Designing a minibinder against a bacterial DUF433 domain

An arginine stands out from a loop at one edge of this site, a long charged side chain beside a largely helical surface rich in alanine and leucine. The target is a bacterial DUF433 domain-containing protein, and the binder is an 88-residue miniprotein with three helices. Every structure and every effect on binding described here is predicted by computation, not measured.

Target sequence: MSRLERIVIDPEVVHGRPRVRGTRMRVTDVLSLLAAGAAESEILQNYPYLTADDIKACLEYAAAQADHAVLIAS

Starting binder: SPPSPEEREERRRRIEEGSEKARELRRLYLRYQETGSPEALEEYRRFVEENRGAFAEMLLGIAESLPEDLREEMGEEILAAAEKAALQ

Co-folded model of the target and the binder:
Amino acid sequence: MSRLERIVIDPEVVHGRPRVRGTRMRVTDVLSLLAAGAAESEILQNYPYLTADDIKACLEYAAAQADHAVLIAS
Amino acid sequence: SPPSPEEREERRRRIEEGSEKARELRRLYLRYQETGSPEALEEYRRFVEENRGAFAEMLLGIAESLPEDLREEMGEEILAAAEKAALQ
Repeated sequence: MSRLERIVIDPEVVHGRPRVRGTRMRVTDVLSLLAAGAAESEILQNYPYLTADDIKACLEYAAAQADHAVLIAS
Repeated sequence: SPPSPEEREERRRRIEEGSEKARELRRLYLRYQETGSPEALEEYRRFVEENRGAFAEMLLGIAESLPEDLREEMGEEILAAAEKAALQ
């Protein structure tokens, strides 16, 4: 299963921000937990509806957004 | 060593700022796709140029925050994306 298929955008859910499919957990929510120093195992323990692949999908999504911006601007 | 509370807050701020700018960038791109307007494309391009540092800093903040196993698996991809964003 492609990791990026785990990230969805729906204008009516969480104000159209990217989120983990099947949850209201935004990509930025996951990234903020990592920035605060949370280990992957701690995130999965505290948010049992997330999987390891969901966390990796958030990271891949962030990288893809920046890469897209660079490609279009050139 | 673990980041100080100030370092954690700074990383969070960079991630939030970069993510909000990426959201606005997506909106500008969709407007260009809808209209085909040269003005819309130029607005998109200008926004990227004005904010490329913020995108790079967002990705650097993410890379610095990765726990060991995620850093080993994904750190190079995140850093490569940050370097690409910063070069323009």

In the starting model, the binder's first helix runs past the target's Leu31 and that loop arginine, Arg17, out to His68 and Ile72. The second lies against a series of target alanines, and the third covers the target's Lys56, Leu59 and Glu60. All mutations are in the binder, and each variant is built on and compared with the best design so far, the incumbent.

Glu20→Asp + Glu73→Lys ranks worse. In the incumbent, Glu20 forms a salt bridge with the target's Arg17, and Glu73 pairs with the target's Arg3 and Lys56. The variant has no reliable pose, but a shorter acid could fall short of its partner, and lysine would face positive charges.

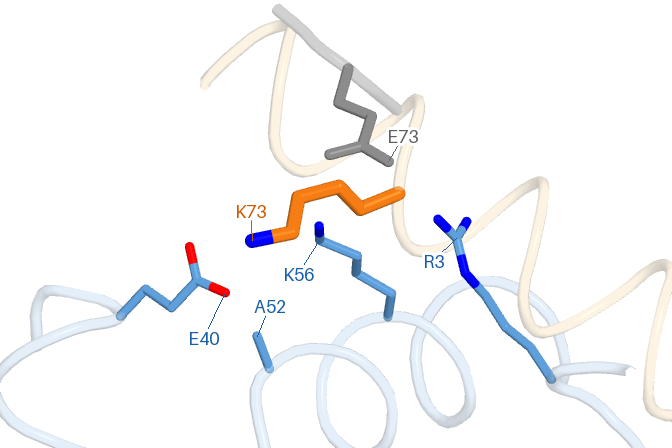
Glu73→Lys overlaid on the earlier pose near target Arg3, Glu40 and Lys56, with the old side chain gray, the new one orange and target residues blue, as in all close-ups. In every panel, a dashed line is a polar contact in that particular model; the text goes by what most predictions agree on, which may be fewer bonds.

Ser19→Glu + Ile62→Ala + Ser65→Ile gives a large predicted loss. Ser19 grazes the target's Thr28, Ile62 rests on its Leu31, and Ser65 sits against its Ala35. The new complex cannot be placed with confidence; lost hydrophobic cover at 62 and crowding at either serine are all plausible causes.

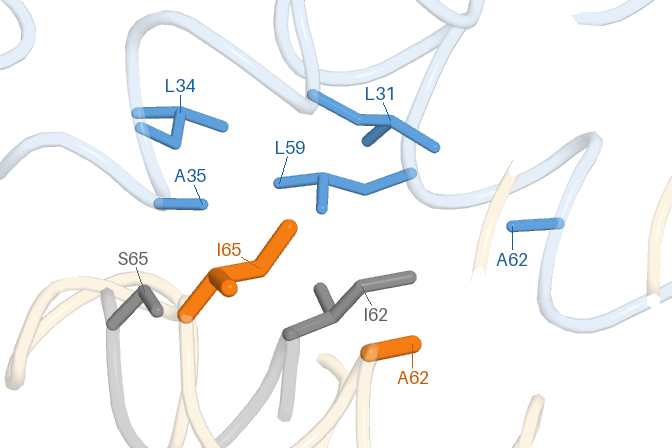
Ser65→Ile and Ile62→Ala with target Leu31, Leu34, Ala35 and Leu59.

Tyr44→Trp + Leu59→Ile + Ala81→Trp ranks far worse. The original residues meet the target at Ile72, at Ala62 and Ala66, and at Ala63, respectively. Two bulky indoles and a rebranched side chain may not fit these surfaces, though without a dependable pose none can be singled out.

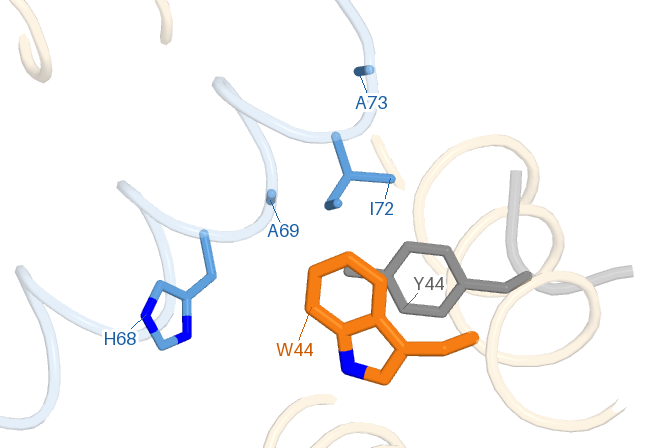
Tyr44→Trp with target His68, Ala69, Ile72 and Ala73.

Ile15→Val + Leu70→Ala is computed to be unfavorable. Ile15 touches the target's Leu31, while Leu70 nestles among its Glu40, Lys56 and Leu59. Both mutations remove carbon from existing contacts, so poorer packing is a reasonable inference, although the variant's placement is uncertain.

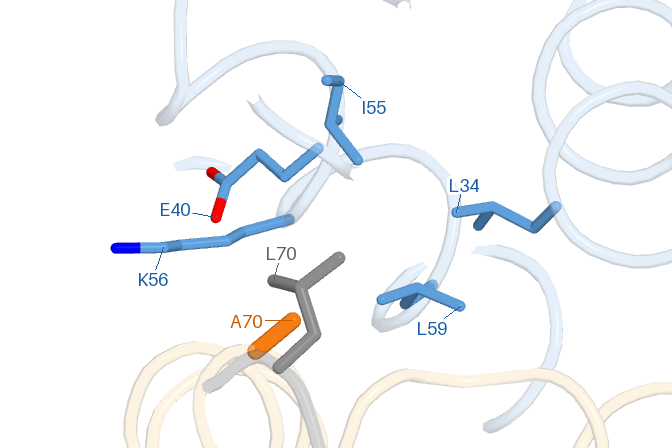
Leu70→Ala overlaid on the earlier pose near target Glu40, Lys56 and Leu59.

With Glu16→Gln + Leu59→Gly, the design ranks worse and has no well-defined pose. Glu16 only brushes the target's Ser32, whereas the binder's Leu59 covers target Ala62 and Ala66. Glycine would remove that cover and could loosen the helix, but its effect is not separated from the lost charge.

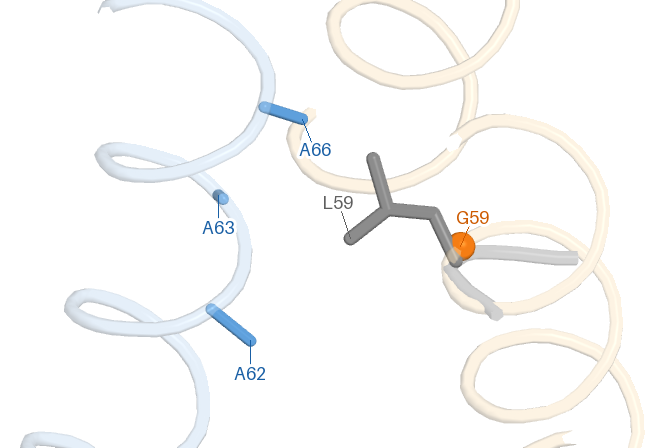
Leu59→Gly with target Ala62, Ala63 and Ala66.

Ser65→Met + Ala81→Leu is a predicted loss. Each original residue is small and faces a target alanine, Ala35 and Ala63 respectively. Such close approaches may leave little room for longer hydrophobic groups, but the model is too uncertain to show a clash.

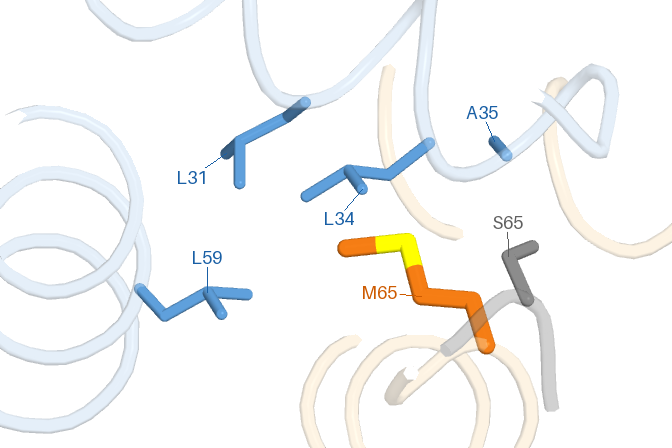
Ser65→Met with target Leu31, Leu34, Ala35 and Leu59.

Met74→Lys on its own ranks worse. The methionine lies across the target's Lys56, Leu59 and Glu60. Lysine might seem a partner for Glu60, yet no convincing pose emerges. Presumably a charge is costly so near the target's leucine and lysine, where a flexible nonpolar chain fits comfortably.

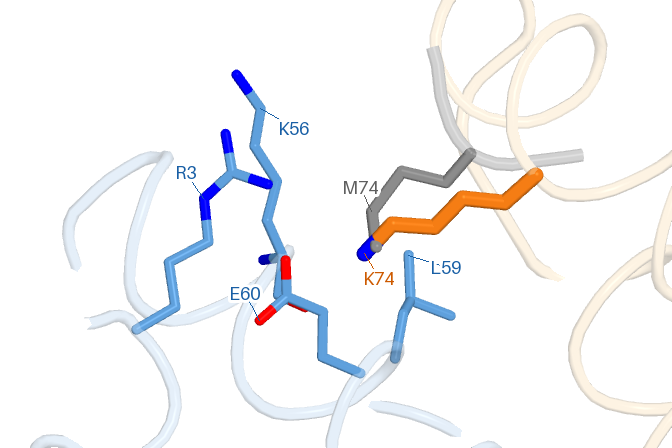
Met74→Lys overlaid on the earlier pose near target Lys56, Leu59 and Glu60.

Leu59→Met + Ile62→Lys is computed to be strongly unfavorable. These binder positions cover the target's Ala62 and Ala66 and its Leu31. Placing a charge against Leu31 is the likelier problem on chemical grounds, but the docking is unreliable and methionine may contribute.

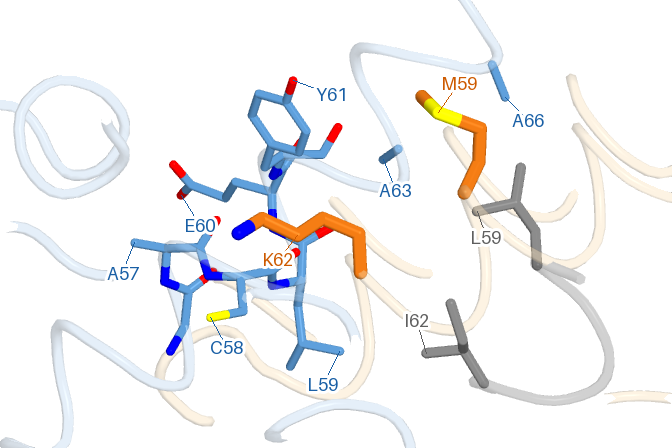
Leu59→Met and Ile62→Lys overlaid on the earlier pose near target Leu59, Glu60, Ala63 and Ala66.

Glu20→Ser + Tyr44→Arg + Phe55→Tyr ranks worse, with the binding geometry unresolved. Serine cannot keep the salt bridge to target Arg17, and arginine replaces a ring that lies on target Ile72. Phe55 has no consistent target contact, so its new hydroxyl might act through the binder's own fold.

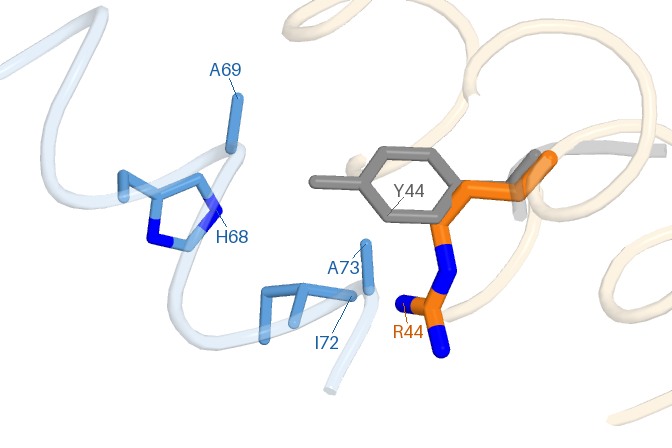
Tyr44→Arg with target His68, Ala69, Ile72 and Ala73.

Pro3→Phe + Glu64→Asp gives a large predicted gain and becomes the incumbent. Pro3 makes no lasting contact, but phenylalanine settles onto the target's Ala36 and Gly37, whose minimal side chains leave room for a ring. The binder's Ser1 now hydrogen-bonds to the Ala36 backbone, and its Arg11 and Ile15 reach target Ala35 and Ser32, while its Pro67 leaves target Leu34. Position 64 stays out of contact, so anchoring of the N-terminus is the likely explanation, though it is not isolated.

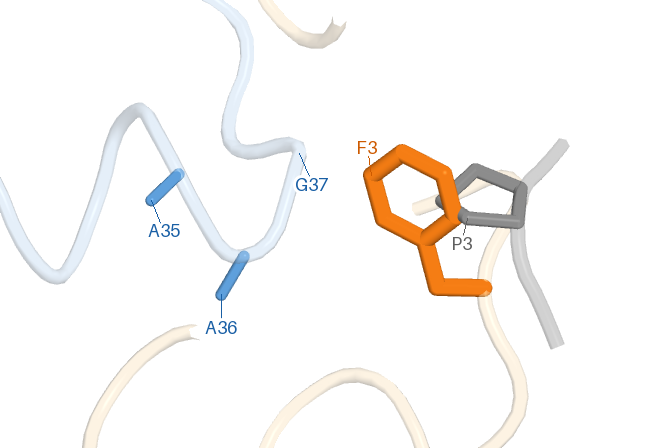
Pro3→Phe with target Ala35, Ala36 and Gly37.

Ala22→Leu + Glu72→Arg ranks better, and both mutations are carried forward. Alanine scarcely reaches the target's Gln65, whereas leucine packs against it, apparently filling a gap. Neither residue at 72 engages the target. Elsewhere, the binder's Arg23 gains a hydrogen bond to the target's His15 backbone, its Asp69 is no longer close to the like-charged target Glu40, and its Lys84 loses a salt bridge to target Asp67.

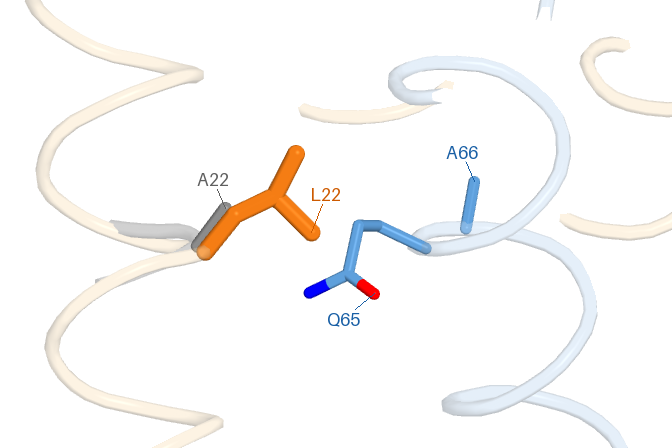
Ala22→Leu with target Gln65 and Ala66.

Pro2→Ser is computed to be unfavorable, so proline stays. It makes only glancing contact with the target's Gly37, and serine makes none that persists. That difference explains little; proline's stiffness may help position the neighboring Phe3.

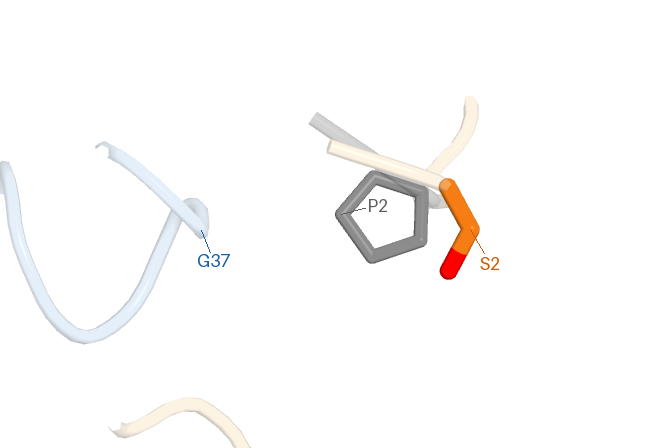
Pro2→Ser with target Gly37.

Ser65→Glu + Lys84→Arg ranks about the same, leaving the incumbent in place. Glutamate still touches the target's Ala35 but gives up the hydrogen bonds that Ser65 now makes to the Leu34 and Ala35 backbone. Arginine turns a marginal contact into a salt bridge with target Asp67, while the binder's Phe3 slips off target Gly37 and its Asp69 returns toward target Glu40. These effects may cancel, and position 65 can evidently hold something larger than serine in this setting.

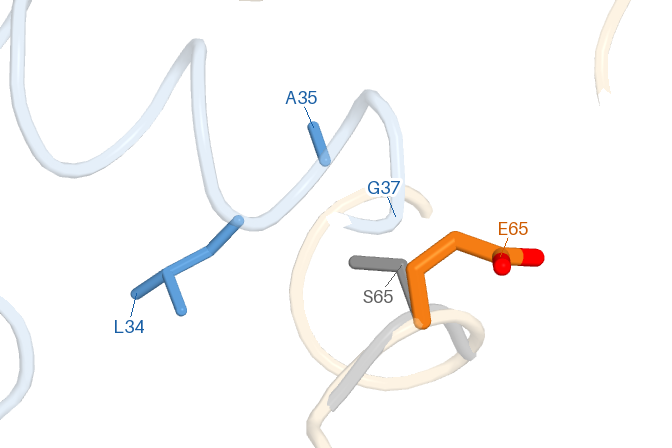
Ser65→Glu with target Leu34, Ala35 and Gly37.

Glu20→Tyr + Ser65→Tyr + Leu70→Ser is a large predicted loss. Together these would remove the salt bridge to target Arg17, the serine's hydrogen bonds to the target backbone, and the leucine that covers target Leu59. No trustworthy pose is available to apportion the damage.

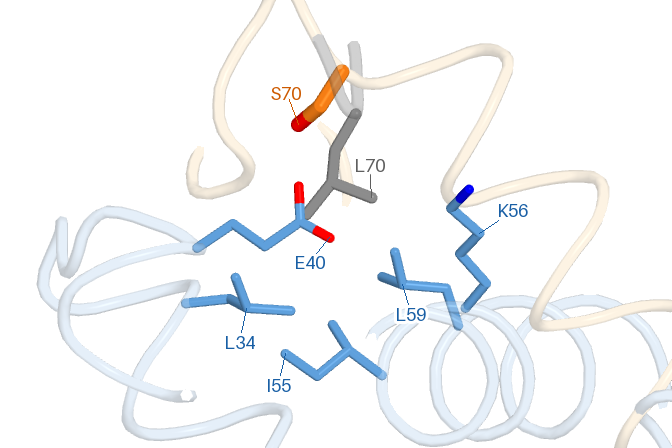
Leu70→Ser overlaid on the earlier pose near target Glu40, Lys56 and Leu59.

Tyr29→Thr + Ala81→Trp ranks far worse. Tyr29 lies against the target's His68 and Ile72, and Ala81 against its Ala63; neither replacement holds a steady contact. The binder's Tyr44 and Arg45 also leave target Ala73, and its Arg23 loses the bond to target His15. New contacts with target Ala36 and Ala66 apparently do not compensate.

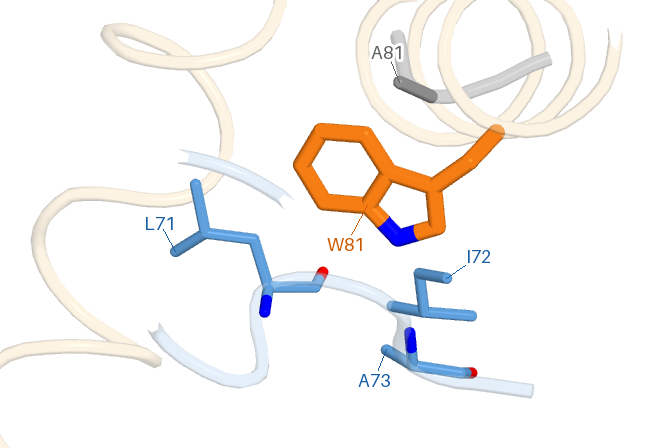
Ala81→Trp, with the old binder overlaid on the new pose, near target Leu71, Ile72 and Ala73.

Tyr29→Thr alone is computed to be strongly unfavorable. Threonine again fails to reach the target's His68 and Ile72, and the binder's Arg45 comes off target Ala73, although its Lys84 regains the bridge to target Asp67. This mutation therefore suffices for a large loss without Trp81, probably because the long aromatic side chain secures this end of the interface.

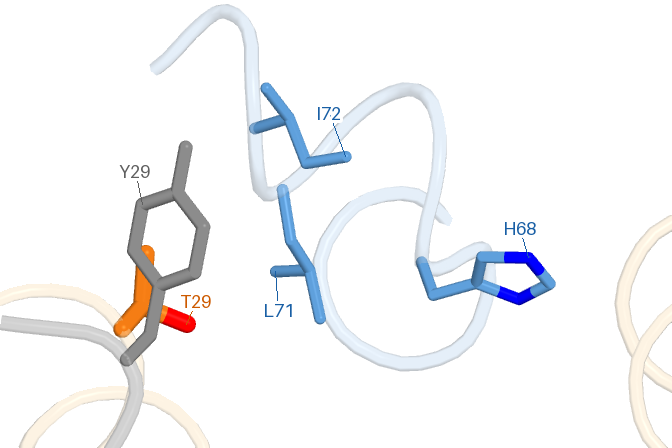
Tyr29→Thr with target His68, Leu71 and Ile72.

Arg12→Gly + Arg23→Asn + Arg45→Lys is a predicted gain and takes over as incumbent. Asn23 keeps contact with the target's Arg17 without setting one positive charge beside another. The hydrogen bond to target His15 goes, but the binder's Arg26 gains one to the target's Gly16 backbone. Gly12 barely meets target Ser32, where arginine packed. Lys45 still touches target Ala73 but loses the backbone hydrogen bond, and the binder's Tyr44 leaves that alanine. Relief of repulsion is a plausible reason for the gain, though untested alone.

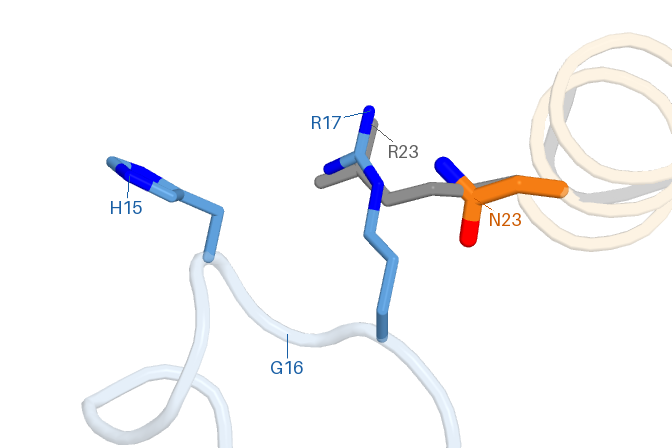
Arg23→Asn with target His15, Gly16 and Arg17.

Phe55→Ile ranks better and is kept. Phenylalanine has no stable target contact, and isoleucine only skims the target's Ala66. So slight a contact hardly accounts for the result; better packing within the binder is a possibility.

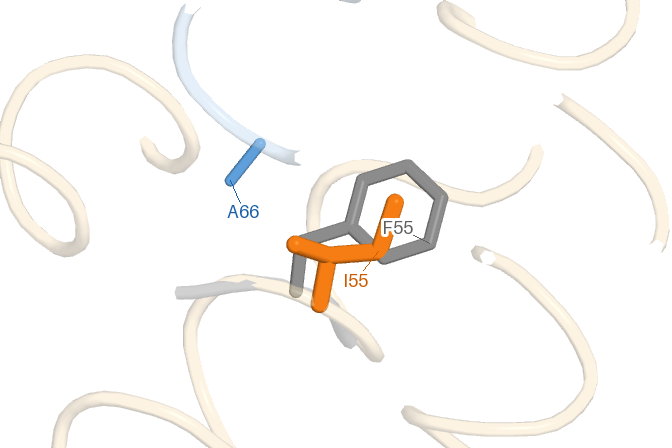
Phe55→Ile with target Ala66.

The best design overall carries Pro3→Phe + Arg12→Gly + Ala22→Leu + Arg23→Asn + Arg45→Lys + Phe55→Ile + Glu64→Asp + Glu72→Arg. It ranks far better than the start, and its interface is predicted with confidence.

Final binder: SPFSPEEREERGRRIEEGSEKLNELRRLYLRYQETGSPEALEEYKRFVEENRGAIAEMLLGIADSLPEDLRREMGEEILAAAEKAALQ

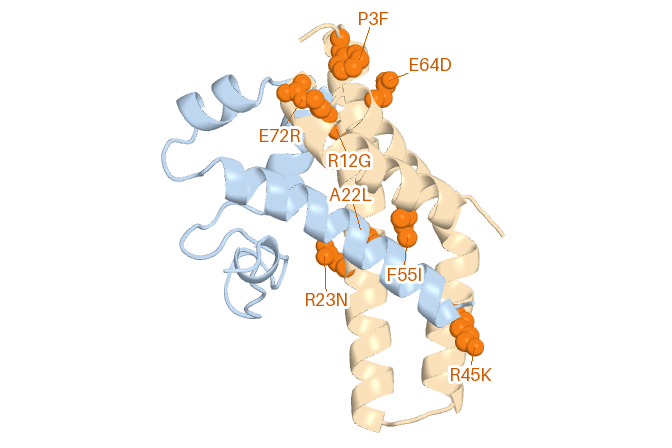
The whole final complex, with the target pale blue, the binder pale orange and side chains that differ from the start as orange spheres.

The predictions favor a binder that covers this site broadly with well-fitted nonpolar side chains. Single mutations give the clearest support for tyrosine at binder position 29, against the target's His68 and Ile72, for methionine at 74, over the target's Leu59, and for Pro2 and Ile55. Grouped mutations suggest a ring at 3, against target Ala36 and Gly37, and leucine at 22, against target Gln65. They also argue for keeping the binder's Ile15 and Ile62 on target Leu31, and its Tyr44, Leu59 and Leu70 on their existing surfaces.

Around that core, the models favor acids at binder positions 20 and 73, facing the target's Arg17 and its Arg3 and Lys56, with a neutral residue at 23. Serine at 65 can bond to the target backbone, though it appears replaceable. The changes to avoid are shortening Tyr29 to threonine, putting lysine at 74 and, less certainly, trimming or charging the other hydrophobic contacts, adding bulk at 81, or facing the target's basic residues with more positive charge.